# Nanobody mutations against a Staphylococcus Ltp family lipoprotein

The target was an Ltp family lipoprotein from Staphylococcus, possibly a single domain of it.

Target sequence: MAKSINSIYKLHTRYFITYSDTMYMSKQGIYDQLTSDSGEKFTEGNADYAMKHLKANFKENAKKKAKDYAEQQSMSKDAVYDQLVSSYGEKFTEEEAQYAVDNLDK

Starting nanobody, numbered sequentially along the chain: EVQLQASGGGLVQAGGSLRLSCAASRSITKFLTMGWYRQAPGKQRELVASITFFGSTNYPDSVKGRFAISRDNAENTVYLQMNSLKPEDTAVYYCNTRWSPGTEFWGQGTQVTVSS

Co-folded model of the target and the binder:
């Protein structure tokens, strides 16, 4: 039996919130993790719905992820910025990545 | 830096089973994805199992139904249960993790040899 639309929405919201708030992922990074065959395998429609109706502080996520890279991987500010914006990496926006590296020493 | 140590390989007759273990040097609770890959001589490394943070698994058709990946966050360990082994499963098996998007760490391999 298919779950109700409300139950599906609630499940997708929980996954989104966890990837955002526990793993400090970017908006695009979460979308890709939710929809990919190696990820959670959500349909694009369900992922689009979750992304459209949820808010997260992606500048704060970028800041926290930058701290993880700098501390755990011993990366320079320039390397952290590149990893944050990379289409093969975290996929943060340039604004989010710049905010993150500007606040890395604080 | 994450260090991964794969173990549990060996020689087994066709139809037999092996269980591989991959121990991580730190907590795996926040690892995005963990997986097992294999490489036979002269072939490309190929995925045989992966598992996400939420426990979603992925297997290629060649091992689906025979291999099962699981994770034990309390022991910082990922397992690969390999059943109904065939000679074509002979390879060096590697575990890896996607710590975050675009950042992977690999363990050293463990040899699995399946005799006919």
């Amino acid at each position: 039996m298919a779950k109700s639309i409300n139950s599906i929405y609630k499940l997708h919201t929980r996954y989104f919130i966890t990837y955002s708030d526990t793993m400090y992922m970017s908006k695009q990074g979460i979308y890709d993790q939710l929809t990919s065959d190696s990820g959670e395998k959500f349909t694009e429609g369900n992922a689009d719905y979750a992304m459209k109706h949820l808010k997260a502080n992606f500048k704060e996520n970028a800041k926290k992820k930058a701290k993880d890279y700098a501390e755990q991987q011993s990366m320079s500010k320039d390397a952290v910025y590149d990893q944050l914006v990379s289409s093969y990496g975290e996929k943060f926006t340039e604004e989010e990545a710049q905010y993150a590296v500007d606040n890395l020493d604080k | 830096e994450v260090q991964l140590q794969a173990s549990g390989g060996g020689l087994v007759q066709a139809g037999g089973s092996l269980r591989l273990s991959c121990a991580a040097s730190r907590s795996i609770t926040k690892f995005l994805t963990m997986g097992w890959y294999r490489q036979a001589p002269g072939k490309q490394r190929e995925l045989v199992a992966s598992i996400t943070f939420f426990g979603s698994t992925n297997y290629p058709d060649s091992v689906k139904g025979r291999f099962a990946i699981s994770r034990d966050n309390a022991e910082n360990t990922v397992y690969l249960q390999m059943n109904s082994l065939k000679p074509e499963d002979t390879a060096v098996y590697y575990c890896n993790t996607r710590w975050s998007p675009g950042t992977e760490f690999w363990g050293q391999g463990t040899q699995v040899t399946v005799s006919s």

Every structure and outcome here came from prediction, and no affinity was measured.

1. Mutating threonine 52 to glutamine in CDR2 gave a variant predicted to bind more weakly than the starting design. The threonine had rested against the target's Gly39 and Glu40 and hydrogen-bonded to Glu40. The longer glutamine bonded instead to target Gln33 and the Ser38 backbone, while neighbouring contacts rearranged. A short hydroxyl side chain seemed to fit this loop better, and the parent was kept.

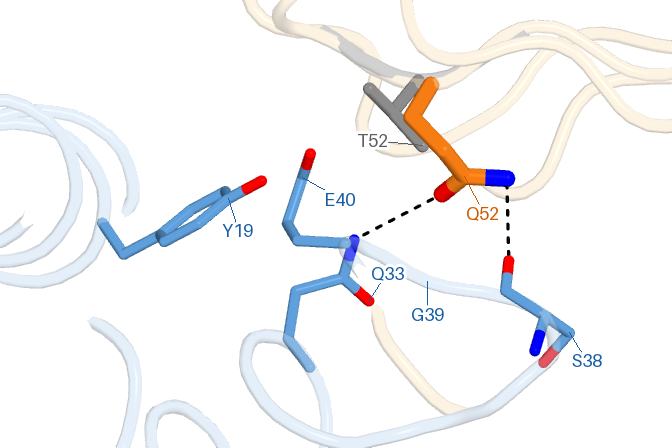
Threonine 52 to glutamine near target Gln33, Ser38, Gly39 and Glu40, with the old side chain gray, the new one orange and target residues blue. Each close-up shows one of several predicted models, with close polar atoms joined by dashes; the text follows the consensus of the predictions, so the two can differ.

2. Phenylalanine 54 to arginine, also in CDR2, underperformed badly in silico. The ring had lain against the target's helical Tyr15, Thr18 and Tyr19 and against Glu40. With arginine, the complex could not be modelled confidently. Although a glutamate was nearby, this largely aromatic patch probably suited a nonpolar side chain more than a charged one.

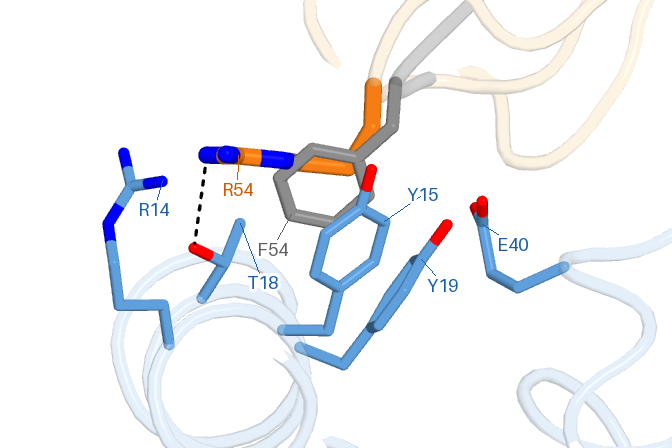
Phenylalanine 54 to arginine, with target Arg14, Tyr15, Thr18, Tyr19 and Glu40.

3. Threonine 29 to serine in CDR1, together with serine 50 to asparagine in CDR2, was superior by the score. Position 29 had no lasting target contact in either form. Asn50, unlike the serine, hydrogen-bonded to the backbone of target Ser38, and binder Asn58 now did so too, although binder Thr57 lost its bond to target Lys41. Better anchoring of that loop was a plausible cause, but neither mutation was tested alone. The new parent carried both.

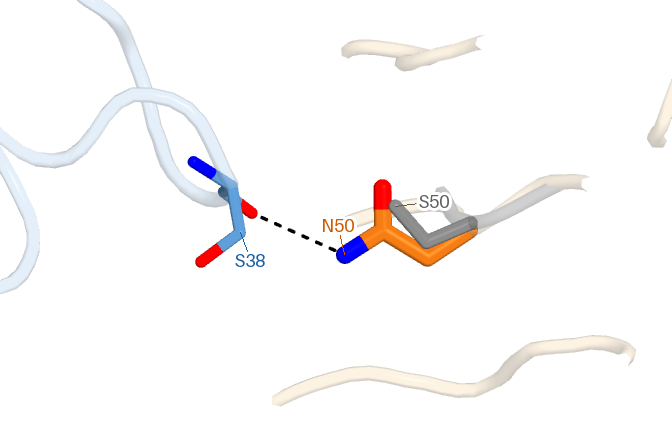
Serine 50 to asparagine beside target Ser38.

4. With asparagine 50 to aspartate and, in CDR3, proline 101 to tryptophan, predicted binding was much weaker. Asp50 still bonded to target Ser38, though no longer to its backbone. Pro101 had touched target Glu90 and made backbone hydrogen bonds to Tyr69 and Gln83, whereas the bulky tryptophan lay against target Gly29, Asp32, Gln33 and Lys91. The added charge, the lost CDR3 bonds or both could have been responsible.

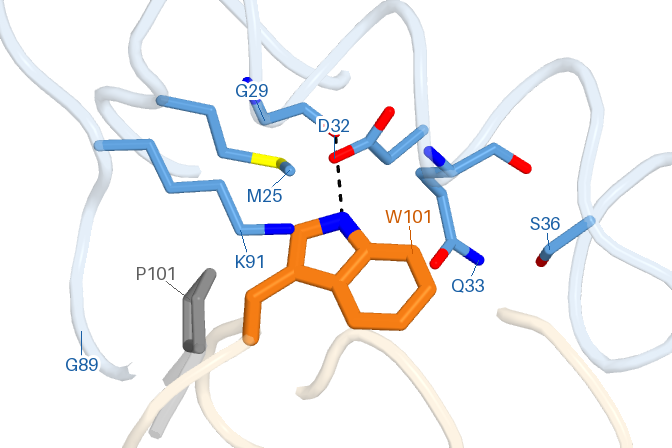
Proline 101 to tryptophan, with target Met25, Gly29, Asp32, Gln33 and Lys91.

5. The variant changing tryptophan 99 to phenylalanine in CDR3 was far inferior by the score. Tryptophan had covered Asp68, Tyr69, Gln72 and Gln73 on a target helix, but phenylalanine only grazed target Lys65. The adjacent binder residues Ser100 and Pro101 also lost hydrogen bonds. The smaller ring apparently could not span this surface and hold CDR3 in place.

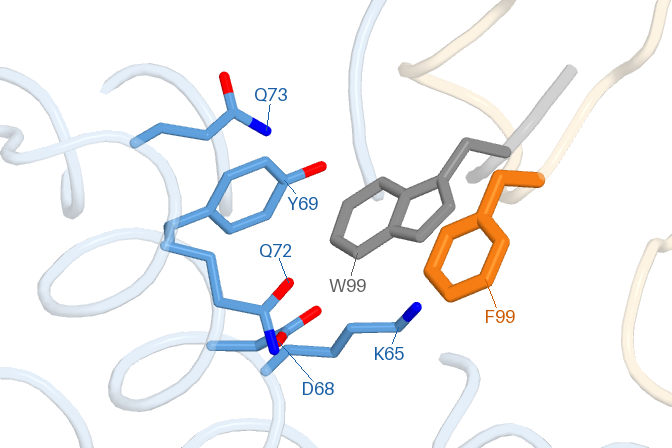
Tryptophan 99 to phenylalanine, with target Lys65, Asp68, Tyr69, Gln72 and Gln73.

6. Tryptophan 99 to histidine was predicted to bind much more weakly as well. Histidine made no consistent target contact, and binder Ser100 and Pro101 again lost hydrogen bonds. Like tryptophan, histidine can donate a bond from a ring nitrogen, so the two substitutions together suggested that the breadth of the double ring mattered most.

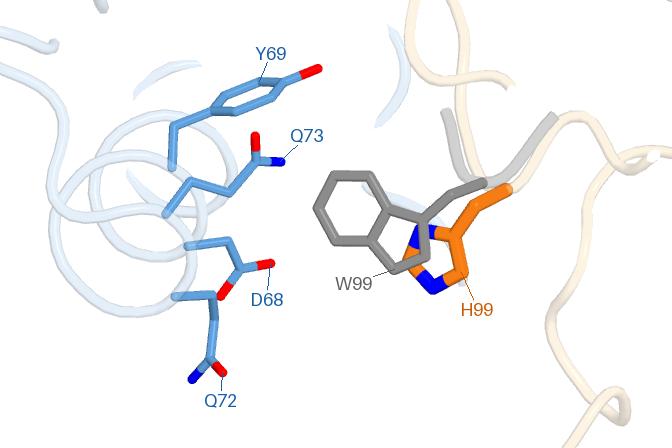
Tryptophan 99 to histidine, with target Asp68, Tyr69, Gln72 and Gln73.

7. Phenylalanine 54 to leucine outperformed the parent in silico. Leucine touched the same target residues as the ring had: Tyr15, Thr18, Tyr19 and Glu40. The contacts therefore did not explain the gain, though a smaller, more adaptable nonpolar side chain may have settled more comfortably among them. Leu54 joined Ser29 and Asn50 in the parent.

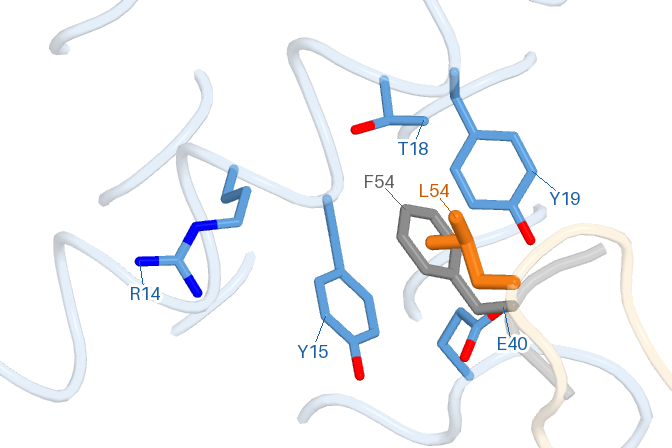
Phenylalanine 54 to leucine, with target Tyr15, Thr18, Tyr19 and Glu40.

8. Combining phenylalanine 31 to tyrosine in CDR1 with glycine 102 to serine in CDR3 gave a greatly inferior score. Phe31 had only brushed target Met23, while the Gly102 backbone had hydrogen-bonded to target Gln83. The variant yielded no reliable bound structure. Glycine permits tight approaches and backbone angles that other residues resist, so its loss may have hurt, but the tyrosine could not be ruled out.

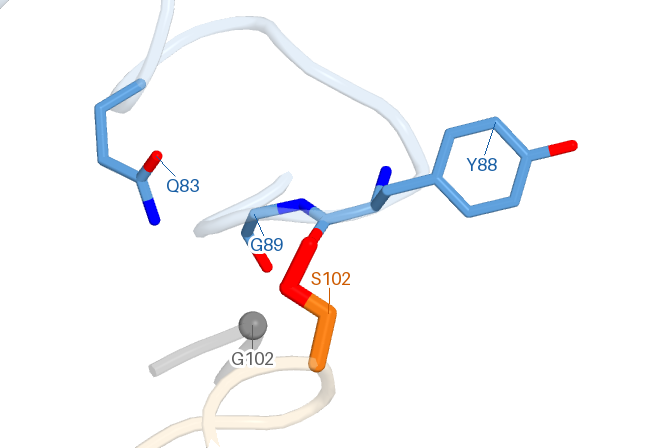
Glycine 102 to serine, with target Gln83, Tyr88 and Gly89.

9. Asparagine 50 to valine with phenylalanine 53 to tyrosine, both in CDR2, was predicted to bind far more weakly. Valine touched target Ser38 but had no polar group to bond to its backbone, and binder Asn58 lost its hold on target Ser38 and Lys41. Tyr53 stayed against the target's Tyr19, Thr22 and Met23 but left Thr18. The broken polar network offered one explanation, although the two mutations were not separated.

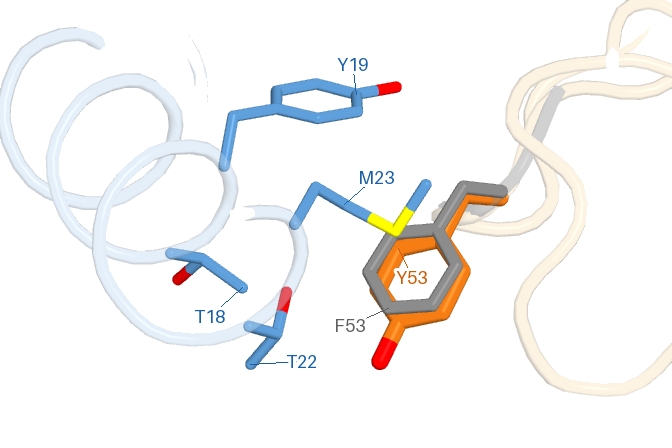
Phenylalanine 53 to tyrosine, with target Thr18, Tyr19, Thr22 and Met23.

10. A variant pairing glycine 102 to aspartate with phenylalanine 105 to tyrosine, both in CDR3, underperformed by a wide margin in silico. In the parent, Gly102 bonded to target Gln83 and Phe105 leaned on target Gln73. After the mutations, the nanobody's placement was uncertain. This again hinted that position 102 had little tolerance for a side chain, but once more a second mutation clouded the inference.

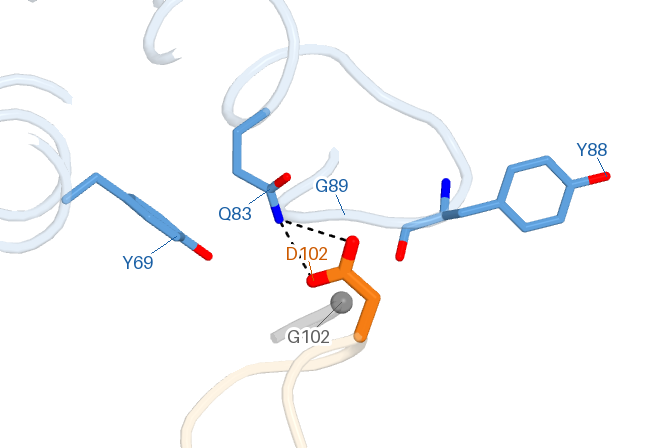
Glycine 102 to aspartate, with target Tyr69, Gln83, Tyr88 and Gly89.

11. Serine 56 to threonine in CDR2 left predicted binding essentially unchanged. Both residues hydrogen-bonded to target Glu40, and the extra methyl group found no new partner. The hydroxyl appeared to be the useful part, and the parent kept its serine.

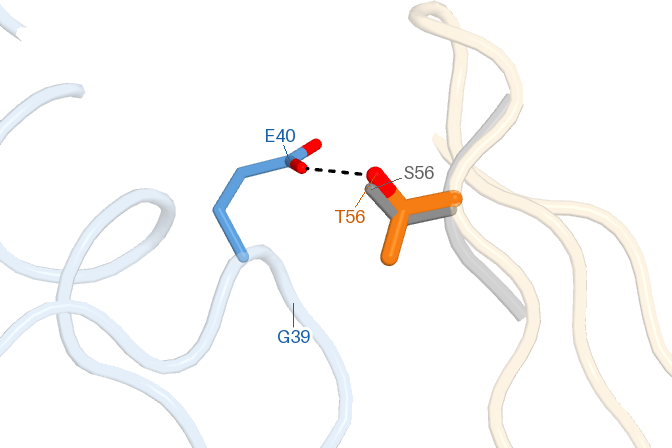
Serine 56 to threonine beside target Gly39 and Glu40.

12. Leucine 54 to glycine proved markedly inferior by the score. Removing the side chain gave up the packing against target Tyr15, Thr18, Tyr19 and Glu40, leaving only a backbone hydrogen bond to Tyr19. Smaller was evidently not always better here, since the patch seemed to need enough nonpolar bulk to cover it.

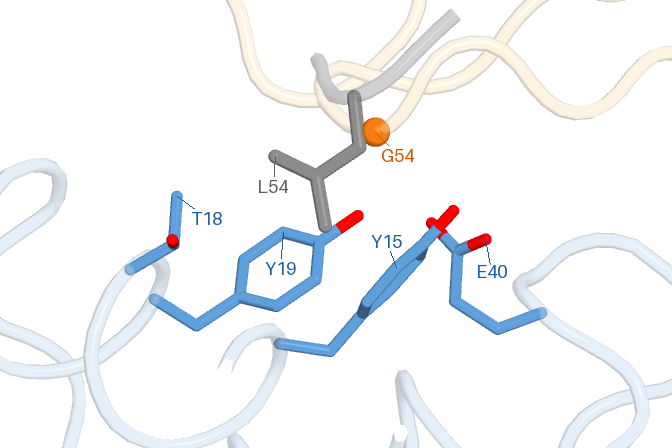
Leucine 54 to glycine, with target Tyr15, Thr18, Tyr19 and Glu40.

13. Changing proline 101 to lysine weakened predicted binding severely. Both residues lay against target Met25 and Glu90, but the backbone hydrogen bond moved from target Gln83 to Glu90, and no salt bridge formed with that glutamate. Proline's rigid ring may have held CDR3 in the shape needed to reach Gln83, which would also fit the earlier variant carrying tryptophan here.

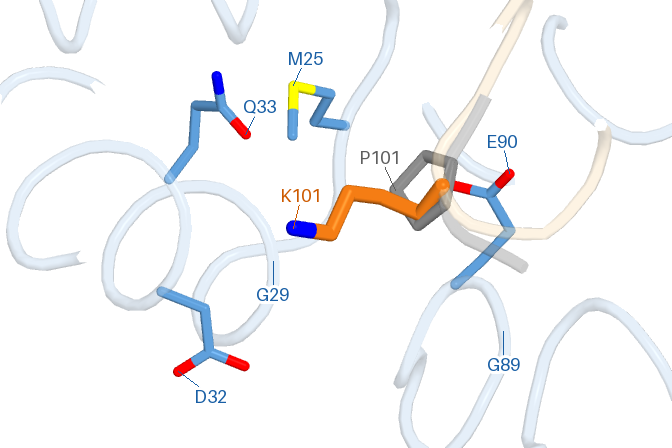
Proline 101 to lysine, with target Met25, Gly89 and Glu90.

14. Leucine 54 to isoleucine performed on a par with the parent in silico. Isoleucine kept the contacts with target Tyr15, Thr18 and Tyr19 and gave up Glu40 at no evident cost. The site seemed to accept either branching pattern in an aliphatic side chain of this size. Leucine stayed in the parent.

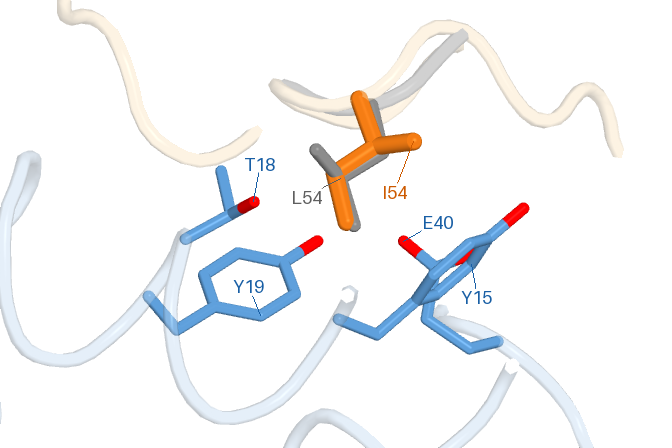
Leucine 54 to isoleucine, with target Tyr15, Thr18, Tyr19 and Glu40.

15. The variant with phenylalanine 53 to valine was predicted to bind more tightly. The ring had spread over target Thr18, Tyr19, Thr22 and Met23, while valine touched only Tyr19 and Met23. A smaller footprint did not itself explain the gain, but a compact nonpolar group may have let CDR2 sit more easily against the helix. Val53 was carried forward in the new parent.

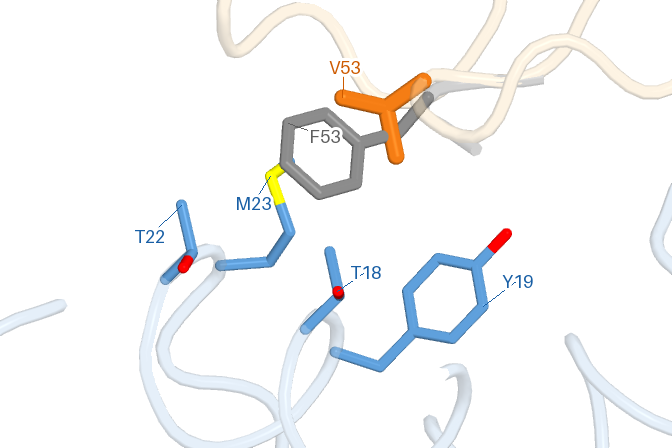
Phenylalanine 53 to valine, with target Thr18, Tyr19, Thr22 and Met23.

16. Reverting leucine 54 to phenylalanine, now next to Val53, was inferior by the score. The ring kept target Tyr15, Thr18 and Tyr19, reached Arg14 and left Glu40. Isoleucine had left Glu40 without penalty, so the ring's size or shape was the likelier cause. The preference for leucine thus held with either neighbour at position 53.

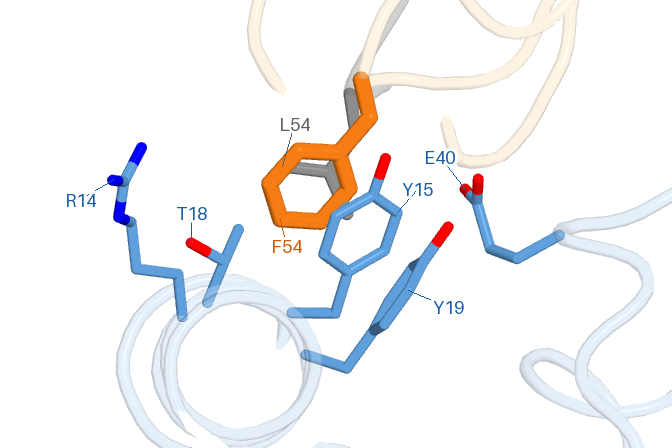
Leucine 54 to phenylalanine, with target Arg14, Tyr15, Thr18, Tyr19 and Glu40.

17. Leucine 32 to methionine in CDR1 underperformed the parent in silico. Leucine had nestled among the target's Tyr19, Met23, Met25 and Gln33, and methionine kept all of these except Tyr19. A branched side chain probably filled this mostly nonpolar site better than a slender, flexible one, and Leu32 was retained.

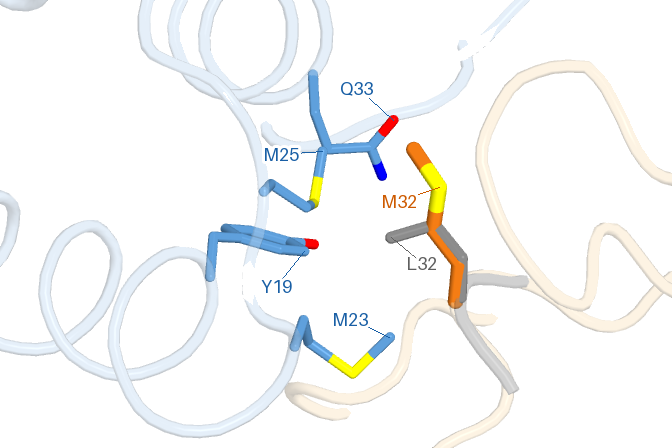
Leucine 32 to methionine, with target Tyr19, Met23, Met25 and Gln33.

The best design overall was variant 15, which carried threonine 29 to serine, serine 50 to asparagine, phenylalanine 53 to valine and phenylalanine 54 to leucine. Its interface was modelled with confidence, and it was predicted to bind much more tightly than the starting nanobody.

Final sequence: EVQLQASGGGLVQAGGSLRLSCAASRSISKFLTMGWYRQAPGKQRELVANITVLGSTNYPDSVKGRFAISRDNAENTVYLQMNSLKPEDTAVYYCNTRWSPGTEFWGQGTQVTVSS

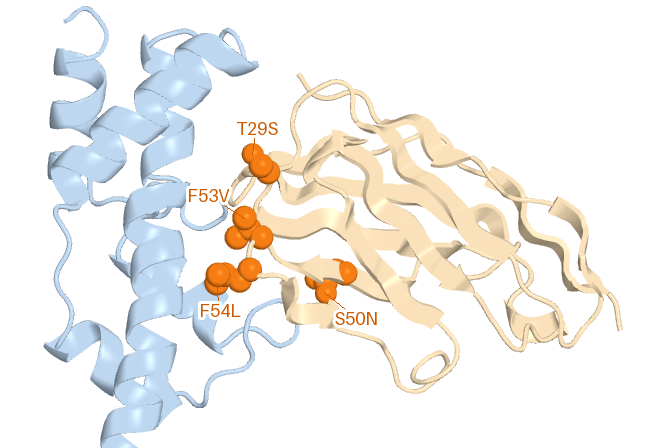
The whole final complex, with the target pale blue, the binder pale orange and the side chains that differ from the start as orange spheres.

Against the target surface around Tyr15, Tyr19, Met23 and Met25, the predictions favored branched aliphatic side chains on the binder: leucine at 32, valine at 53, and leucine or isoleucine at 54. Phenylalanine was less suitable at 53 and 54, as was methionine at 32, while arginine or glycine at 54 was very costly.

Along the target loop from Ser38 to Lys41, they favored short, neutral hydrogen-bonding groups. Threonine at binder position 52 and serine or threonine at 56 engaged target Glu40, and lengthening 52 to glutamine hurt. Binder Asn50 and Asn58 held the loop's backbone, though Asn50 was only tested alongside other mutations and Asn58 was never varied.

In CDR3, the predictions favored keeping tryptophan at 99 against the target helix from Asp68 to Gln73, and proline at 101 with its backbone bond to target Gln83. Glycine at 102 also looked worth preserving, on the weaker evidence of paired mutations. The changes to avoid in this loop were smaller rings at 99 and long or bulky replacements for the proline.